The target is a STAS/SEC14 domain-containing protein from Flavobacteriales: MYFEDSDFSKALRYDKVVAKFANYYLLDDFFIIEVNEGEHFNWDKLNSLLDALRDHYGNHKALAYIANRVNSYSIDPVLWSYFDKDDSILVAASIVTYRDSSYMNANIEKQMAKIPLKRAHSLGEAINWVQYLKEFN

Our starting binder is a nanobody of 118 residues: QWQLVESGGGLVQAGGSLRLSCTASGFTSPIIVTGWYRQTAGNEREWVAFIKSDGDTIYADSVKGRFTISRDNAKNTVYLQMNSLKPEDTAVYYCATLPPSRRPGLSWGQGTPVTVSS

Structure prediction before any mutation:
Amino acid sequence: MYFEDSDFSKALRYDKVVAKFANYYLLDDFFIIEVNEGEHFNWDKLNSLLDALRDHYGNHKALAYIANRVNSYSIDPVLWSYFDKDDSILVAASIVTYRDSSYMNANIEKQMAKIPLKRAHSLGEAINWVQYLKEFN
Amino acid sequence: QWQLVESGGGLVQAGGSLRLSCTASGFTSPIIVTGWYRQTAGNEREWVAFIKSDGDTIYADSVKGRFTISRDNAKNTVYLQMNSLKPEDTAVYYCATLPPSRRPGLSWGQGTPVTVSS
């Protein structure tokens, strides 16, 4: 389910950013990304996302990340190693998938990430998990 | 100035083996992850295998079980042992590293060609 089609988009405050390759939904302590169909999420796209996050949240805010994978796209899993550093803007992540094969494929990213990464089957599961962590400043 | 030097590429028959080496020098910051991408003509580079500074490894599905990545810290060298090679493995193999940085980006070697004949 797309975030804008969910009850969460009606209940939660957010700012929307429309990038060439994705929509970002910027909430207080976490953000949701929906990458467009057929994209390849690479280092240039990560840079663009980080620029938008720093512009909106500033340089010192720790965030949780939710990838809502309603569309099919590919990603370079080594990108997760960028967040292994101590001053990382991302402190937790959840990947929402809607098929068993996509759930299993996300395990590669979970293995690569040093930050806590949860694979989820719904937006509700992912949002509850990132809000439960409550260690974000 | 930093440098990544690949070696070990060449021509091999299907079912054969090659060992690629990547030696890093001149980096002033600790490297988070090192590994290999490959590129065929007309396509983007695709990731193959990576080894993190803590020793954890990850492999693309197309090479899992056939390729092994390892590191010799004394030589600042990462190895890719490629076994049971297939014609589909024919590509230019690039060593890449992720140094610590505020901006994401890989540092690349010049590439070493691998040709697997049928």

The site is mostly helical. The binder's CDR3 loop covers target W43, L46, N47, L50 and Y82. Its framework and CDR2 meet target D76, P77, V78, I108 and M112, while CDR1 lies by target S81 and D84. Every structure and binding outcome here is computed, not measured. We build each variant on the best design so far, the reference, and compare the two.

Introducing K52T and R103Y into the binder greatly decreases its predicted affinity. In CDR2, K52 forms a salt bridge with target D84 and a hydrogen bond to the backbone of target M112. In CDR3, R103 only grazes target N47 and Y82. The variant cannot be placed reliably. Short, neutral threonine would forfeit the salt bridge, but either replacement could be responsible.

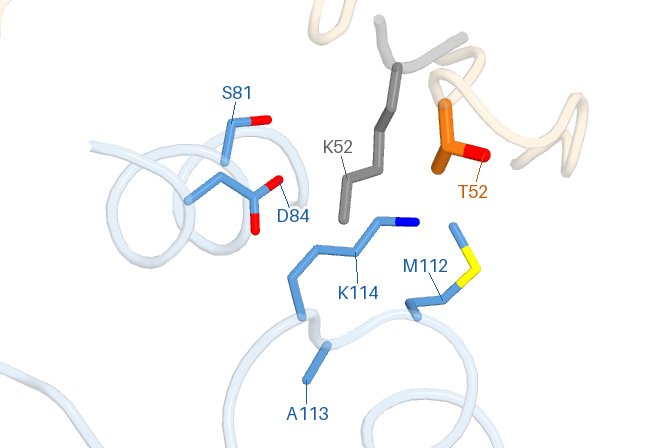
K52T near target S81, D84 and M112, with the old side chain gray, the new one orange and target residues blue. Here and below, any dashes link polar atoms that lie close in one sampled model; a bond that most other predictions lack is treated as absent in the text.

For variant L106V, modelled affinity falls far below the reference. This CDR3 leucine rests against target W43, and with valine no dependable binding arrangement emerges. Both are hydrophobic, so leucine's extra reach or its shape probably matters.

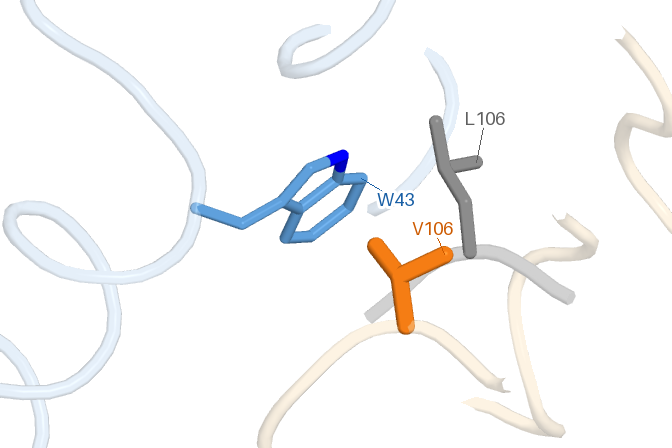
L106V beside target W43.

Binding after I32S and V33T, both in CDR1, is predicted to improve. I32 lies against target S81 and D84, whereas serine makes no lasting contact. V33 touches target V78 and S81, and threonine keeps the S81 contact while adding a hydrogen bond to it. Polar residues may suit this polar edge, though the two effects are not separated. This becomes the reference.

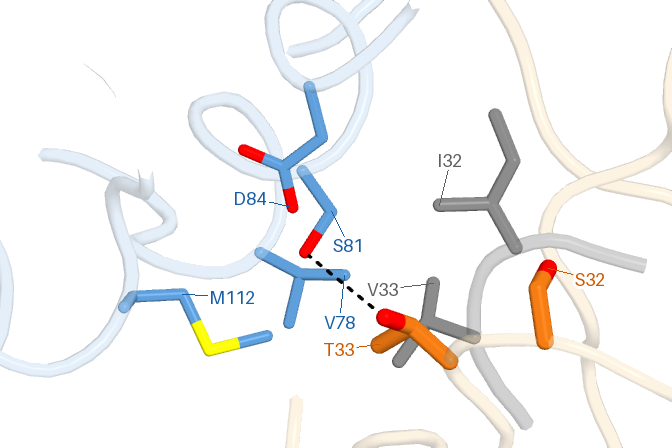
V33T and I32S with target V78, S81, D84 and M112.

There is reason to expect that D56T makes binding stronger. The CDR2 aspartate has no stable partner on the target, and threonine merely brushes target Q111. So light a contact hardly explains the gain, but we carry T56 forward.

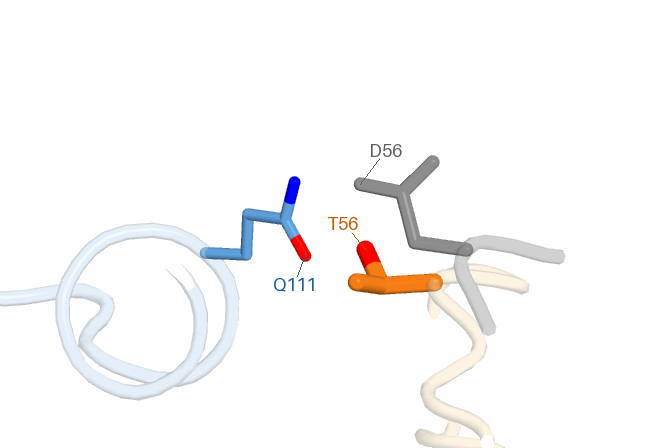
D56T beside target Q111.

Next we look at K52F with G105M, and the prediction is much weaker binding. Phenylalanine cannot reproduce lysine's salt bridge to target D84, and methionine adds bulk where a CDR3 glycine just reaches target W43. Either could hurt, and there is no trustworthy complex to tell us which.

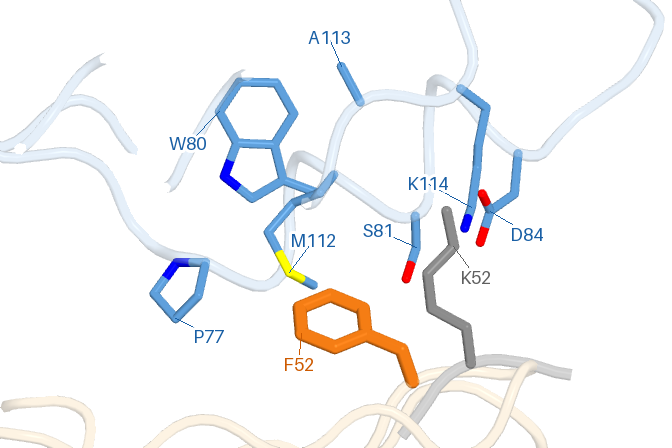
K52F among target P77, W80, S81, D84 and M112.

Introducing S101Q leaves predicted affinity about the same. In the current reference, this CDR3 serine only skims target Y82, and glutamine skims target Y82 and K85. Neither appears to contribute much, and we keep serine.

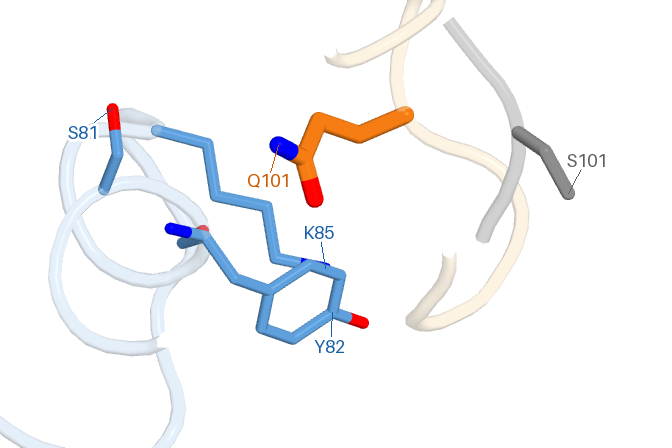
S101Q with target S81, Y82 and K85.

The variant carrying T33Y and P104M has far lower computed affinity than the reference. T33 hydrogen-bonds to target S81, while P104 in CDR3 nestles among target W43, L46, N47, L50 and Y82. With both enlarged, the binder finds no convincing placement. Poor fit at either position is plausible.

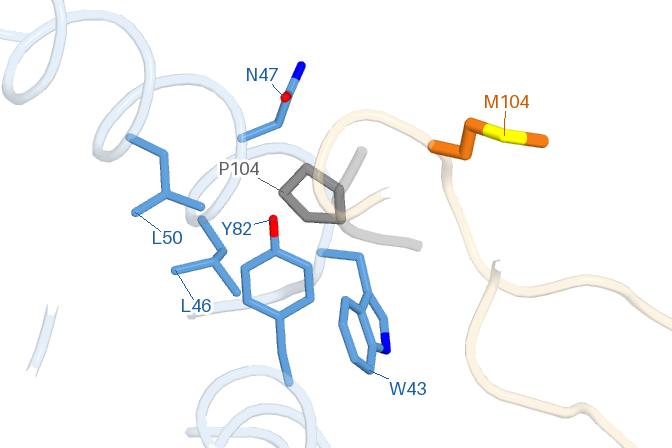
P104M overlaid on the reference pose, with target W43, L46, N47, L50 and Y82.

Binding after R103W and P104Y is predicted to drop sharply. Two large aromatics replace an arginine at the fringe of the interface and the proline seated in that mostly hydrophobic target patch. Their own contacts cannot be determined, but I suspect the rings fit poorly or reshape the loop.

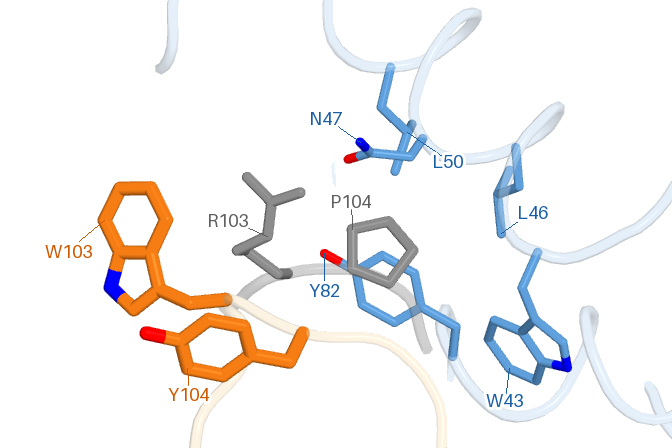
P104Y and R103W overlaid on the reference pose, with target W43, L46, N47, L50 and Y82.

We can expect R103L alone to make binding much weaker. Arginine has only glancing contact with target N47 and Y82, yet leucine leaves the binder without a reliable orientation. The contacts do not explain this. It does caution us against blaming the earlier paired losses entirely on binder positions 52 and 104.

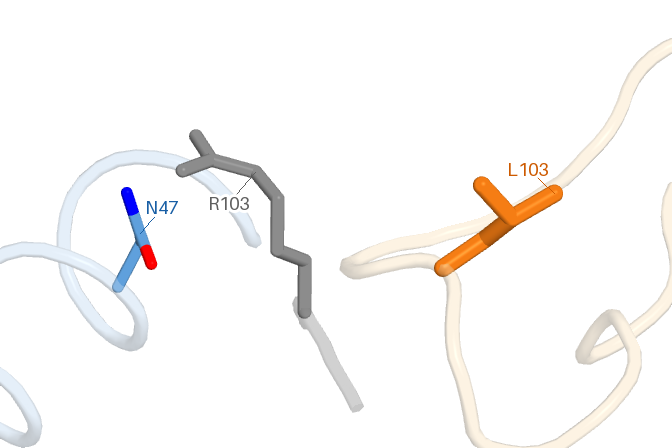
R103L overlaid on the reference pose, beside target N47.

Now take T33Q with T56Q, where the prediction is enhanced binding. Q33 gives up threonine's hydrogen bond to target S81 and only grazes target S81 and D84. Q56 turns a faint contact with target Q111 into a hydrogen bond to its backbone, plausibly through glutamine's longer reach.

The surrounding packing shifts too. Binder W47 gains target V78 and M112, and binder F50 gains target S81. Meanwhile, binder K52 stops packing against target M112, and binder I58 leaves target P77 and I108. We cannot credit either glutamine alone, and both enter the reference.

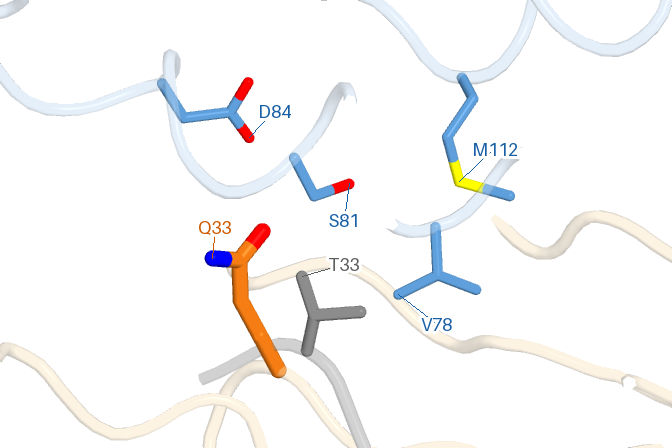
T33Q with target V78, S81, D84 and M112.

Introducing Y59F and L98V greatly decreases predicted affinity. In CDR2, either ring at position 59 just brushes target I108. In CDR3, L98 sits against target W43 and S81, while valine retains only a slight touch on S81. Binder K52 loses its bonds to target S81 and D84, and takes over from Q56 in bonding to the backbone of target Q111. Shortening the leucine may unsettle the wider interface, although the lost tyrosine hydroxyl could also matter.

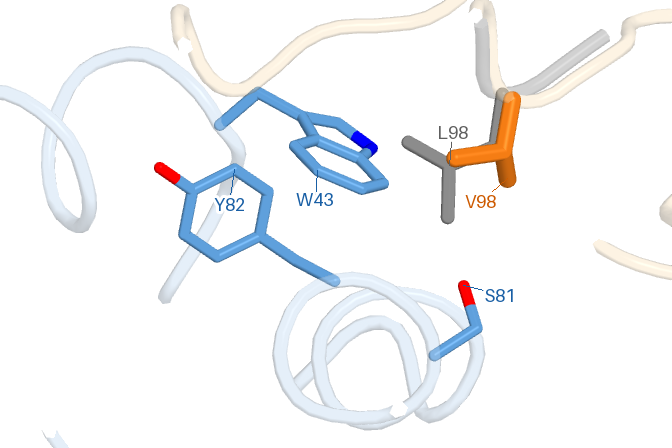
L98V with target W43, S81 and Y82.

For the variant with F50Y and R102Y, modelled affinity is far below the reference. F50 in CDR2 presses against target V78, S81 and M112, and R102 in CDR3 hydrogen-bonds through its backbone to target Y82. No credible complex emerges afterward. Burying a new hydroxyl at position 50 could be costly, as could losing the arginine.

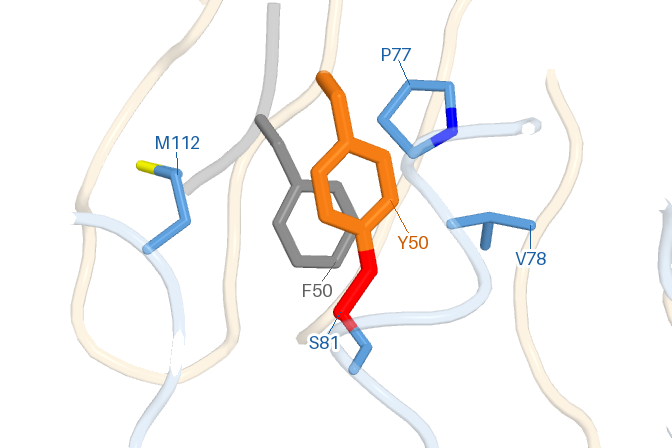
F50Y among target P77, V78, S81 and M112.

Binding after S101K and R102F is predicted to be greatly reduced. Lysine loses serine's faint contacts with target Y82 and K85. Phenylalanine keeps the backbone hydrogen bond to target Y82, and binder framework residue E44 gains contact with target H40. These small changes do not account for so large a loss.

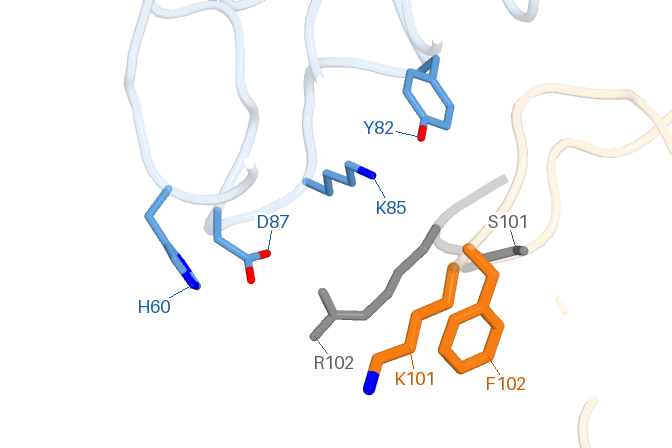
R102F and S101K with target H60, Y82, K85 and D87.

There is reason to expect that P104T makes binding far weaker. Proline contacts target W43, L46, N47, L50 and Y82, and its backbone hydrogen-bonds to N47. Threonine holds none of these steadily. Hydrogen bonds from binder K52, Q56 and R102 to target S81, Q111 and Y82, respectively, also disappear. This single replacement suggests that proline's ring both fills the patch and holds the loop in a shape that supports the rest of the interface.

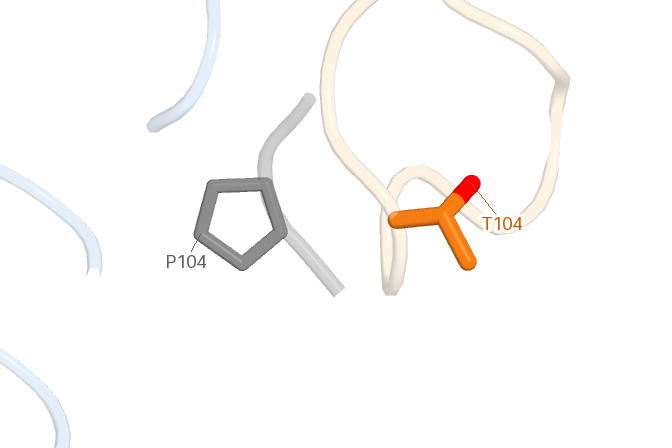
P104T, with the earlier binder overlaid on the variant's pose.

Turning to S32I, the prediction is essentially no change in binding. Neither serine nor the restored isoleucine keeps steady contact with the target, so serine stays. This hints that V33T drove the earlier CDR1 gain, but the neighbouring residue has since changed, so we cannot be sure.

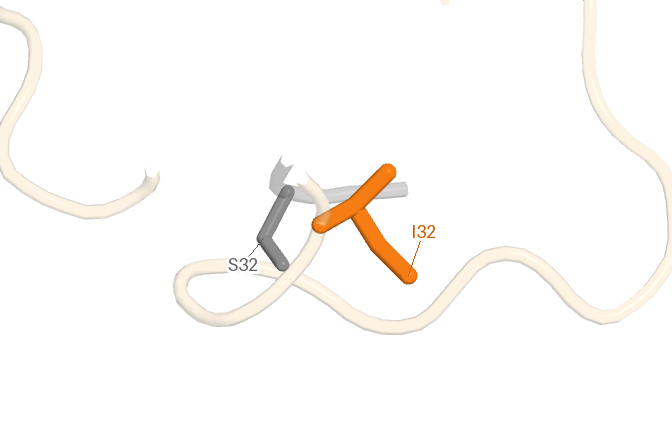
A close view of S32I on the binder.

Introducing L98W and P104I sharply decreases computed affinity. Both original residues lean on target W43, with L98 also touching target S81 and P104 occupying its hydrophobic patch. The variant has no well-defined placement. Tryptophan may crowd the interface, and isoleucine, though hydrophobic, lacks proline's backbone constraint.

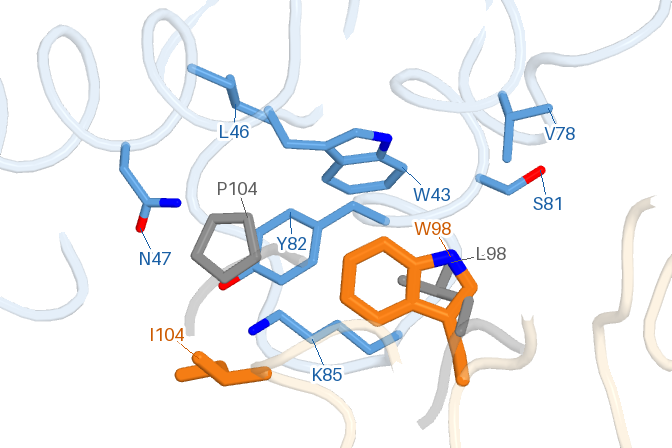
L98W and P104I overlaid on the reference pose, near target W43, L46, N47, S81 and Y82.

The variant with Q56L and P104H falls far below the reference in predicted affinity. Leucine's side chain cannot make glutamine's hydrogen bond to target Q111, and histidine brings a larger, polar ring to proline's seat by target W43 and Y82. Both are plausible costs, but the modelled complex is too uncertain to show new contacts.

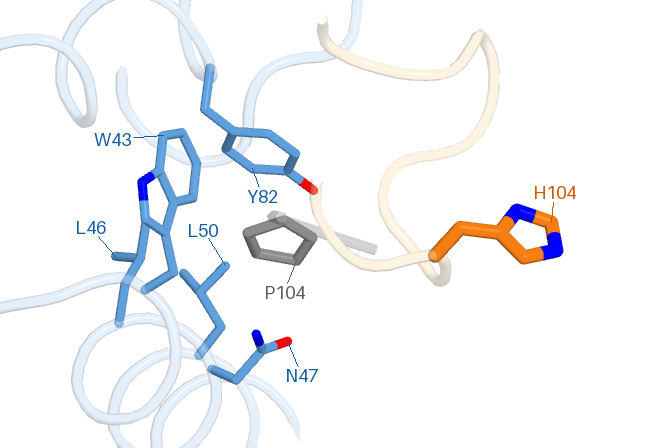
P104H overlaid on the reference pose, with target W43, L46, N47, L50 and Y82.

The best design overall therefore carries I32S, V33Q and D56Q relative to the start. Its interface is modelled with confidence, and its predicted binding is far better.

Here is its sequence: QWQLVESGGGLVQAGGSLRLSCTASGFTSPISQTGWYRQTAGNEREWVAFIKSDGQTIYADSVKGRFTISRDNAKNTVYLQMNSLKPEDTAVYYCATLPPSRRPGLSWGQGTPVTVSS

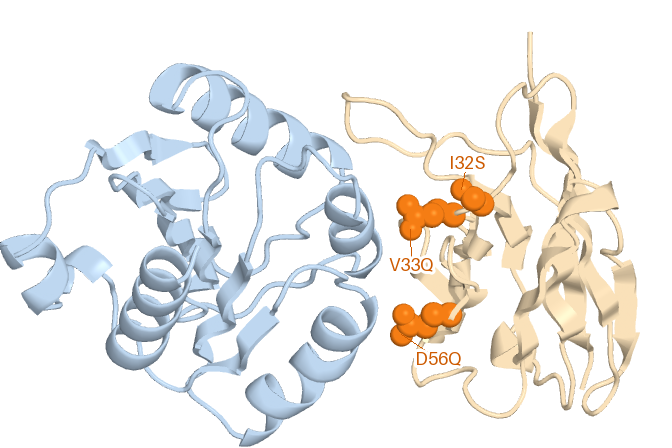
The whole final complex, with the target pale blue, the binder pale orange and side chains that differ from the start as orange spheres.

So what does this target want? The predictions favor closely fitted hydrophobic residues around target W43, with the binder supplying proline at 104 and leucines at 98 and 106. Single replacements support 104 and 106 most directly. Binder W47, F50 and I58 cover a second hydrophobic surface around target V78 and M112, and binder Y37 hydrogen-bonds to target D76, though of these only F50 is varied here.

Around that packing, the predictions favor polar side chains with reach: binder K52 for target S81, D84 and the M112 backbone, and binder Q56 for the target Q111 backbone, alongside a polar residue at binder position 33. Binder position 32 accepts serine or isoleucine, and 101 accepts serine or glutamine. The predictions argue against shortening the CDR3 leucines, replacing P104 or K52, or trading the arginines at 102 and 103 for hydrophobic or aromatic residues, although the evidence for 52, 98 and 102 comes only from paired replacements.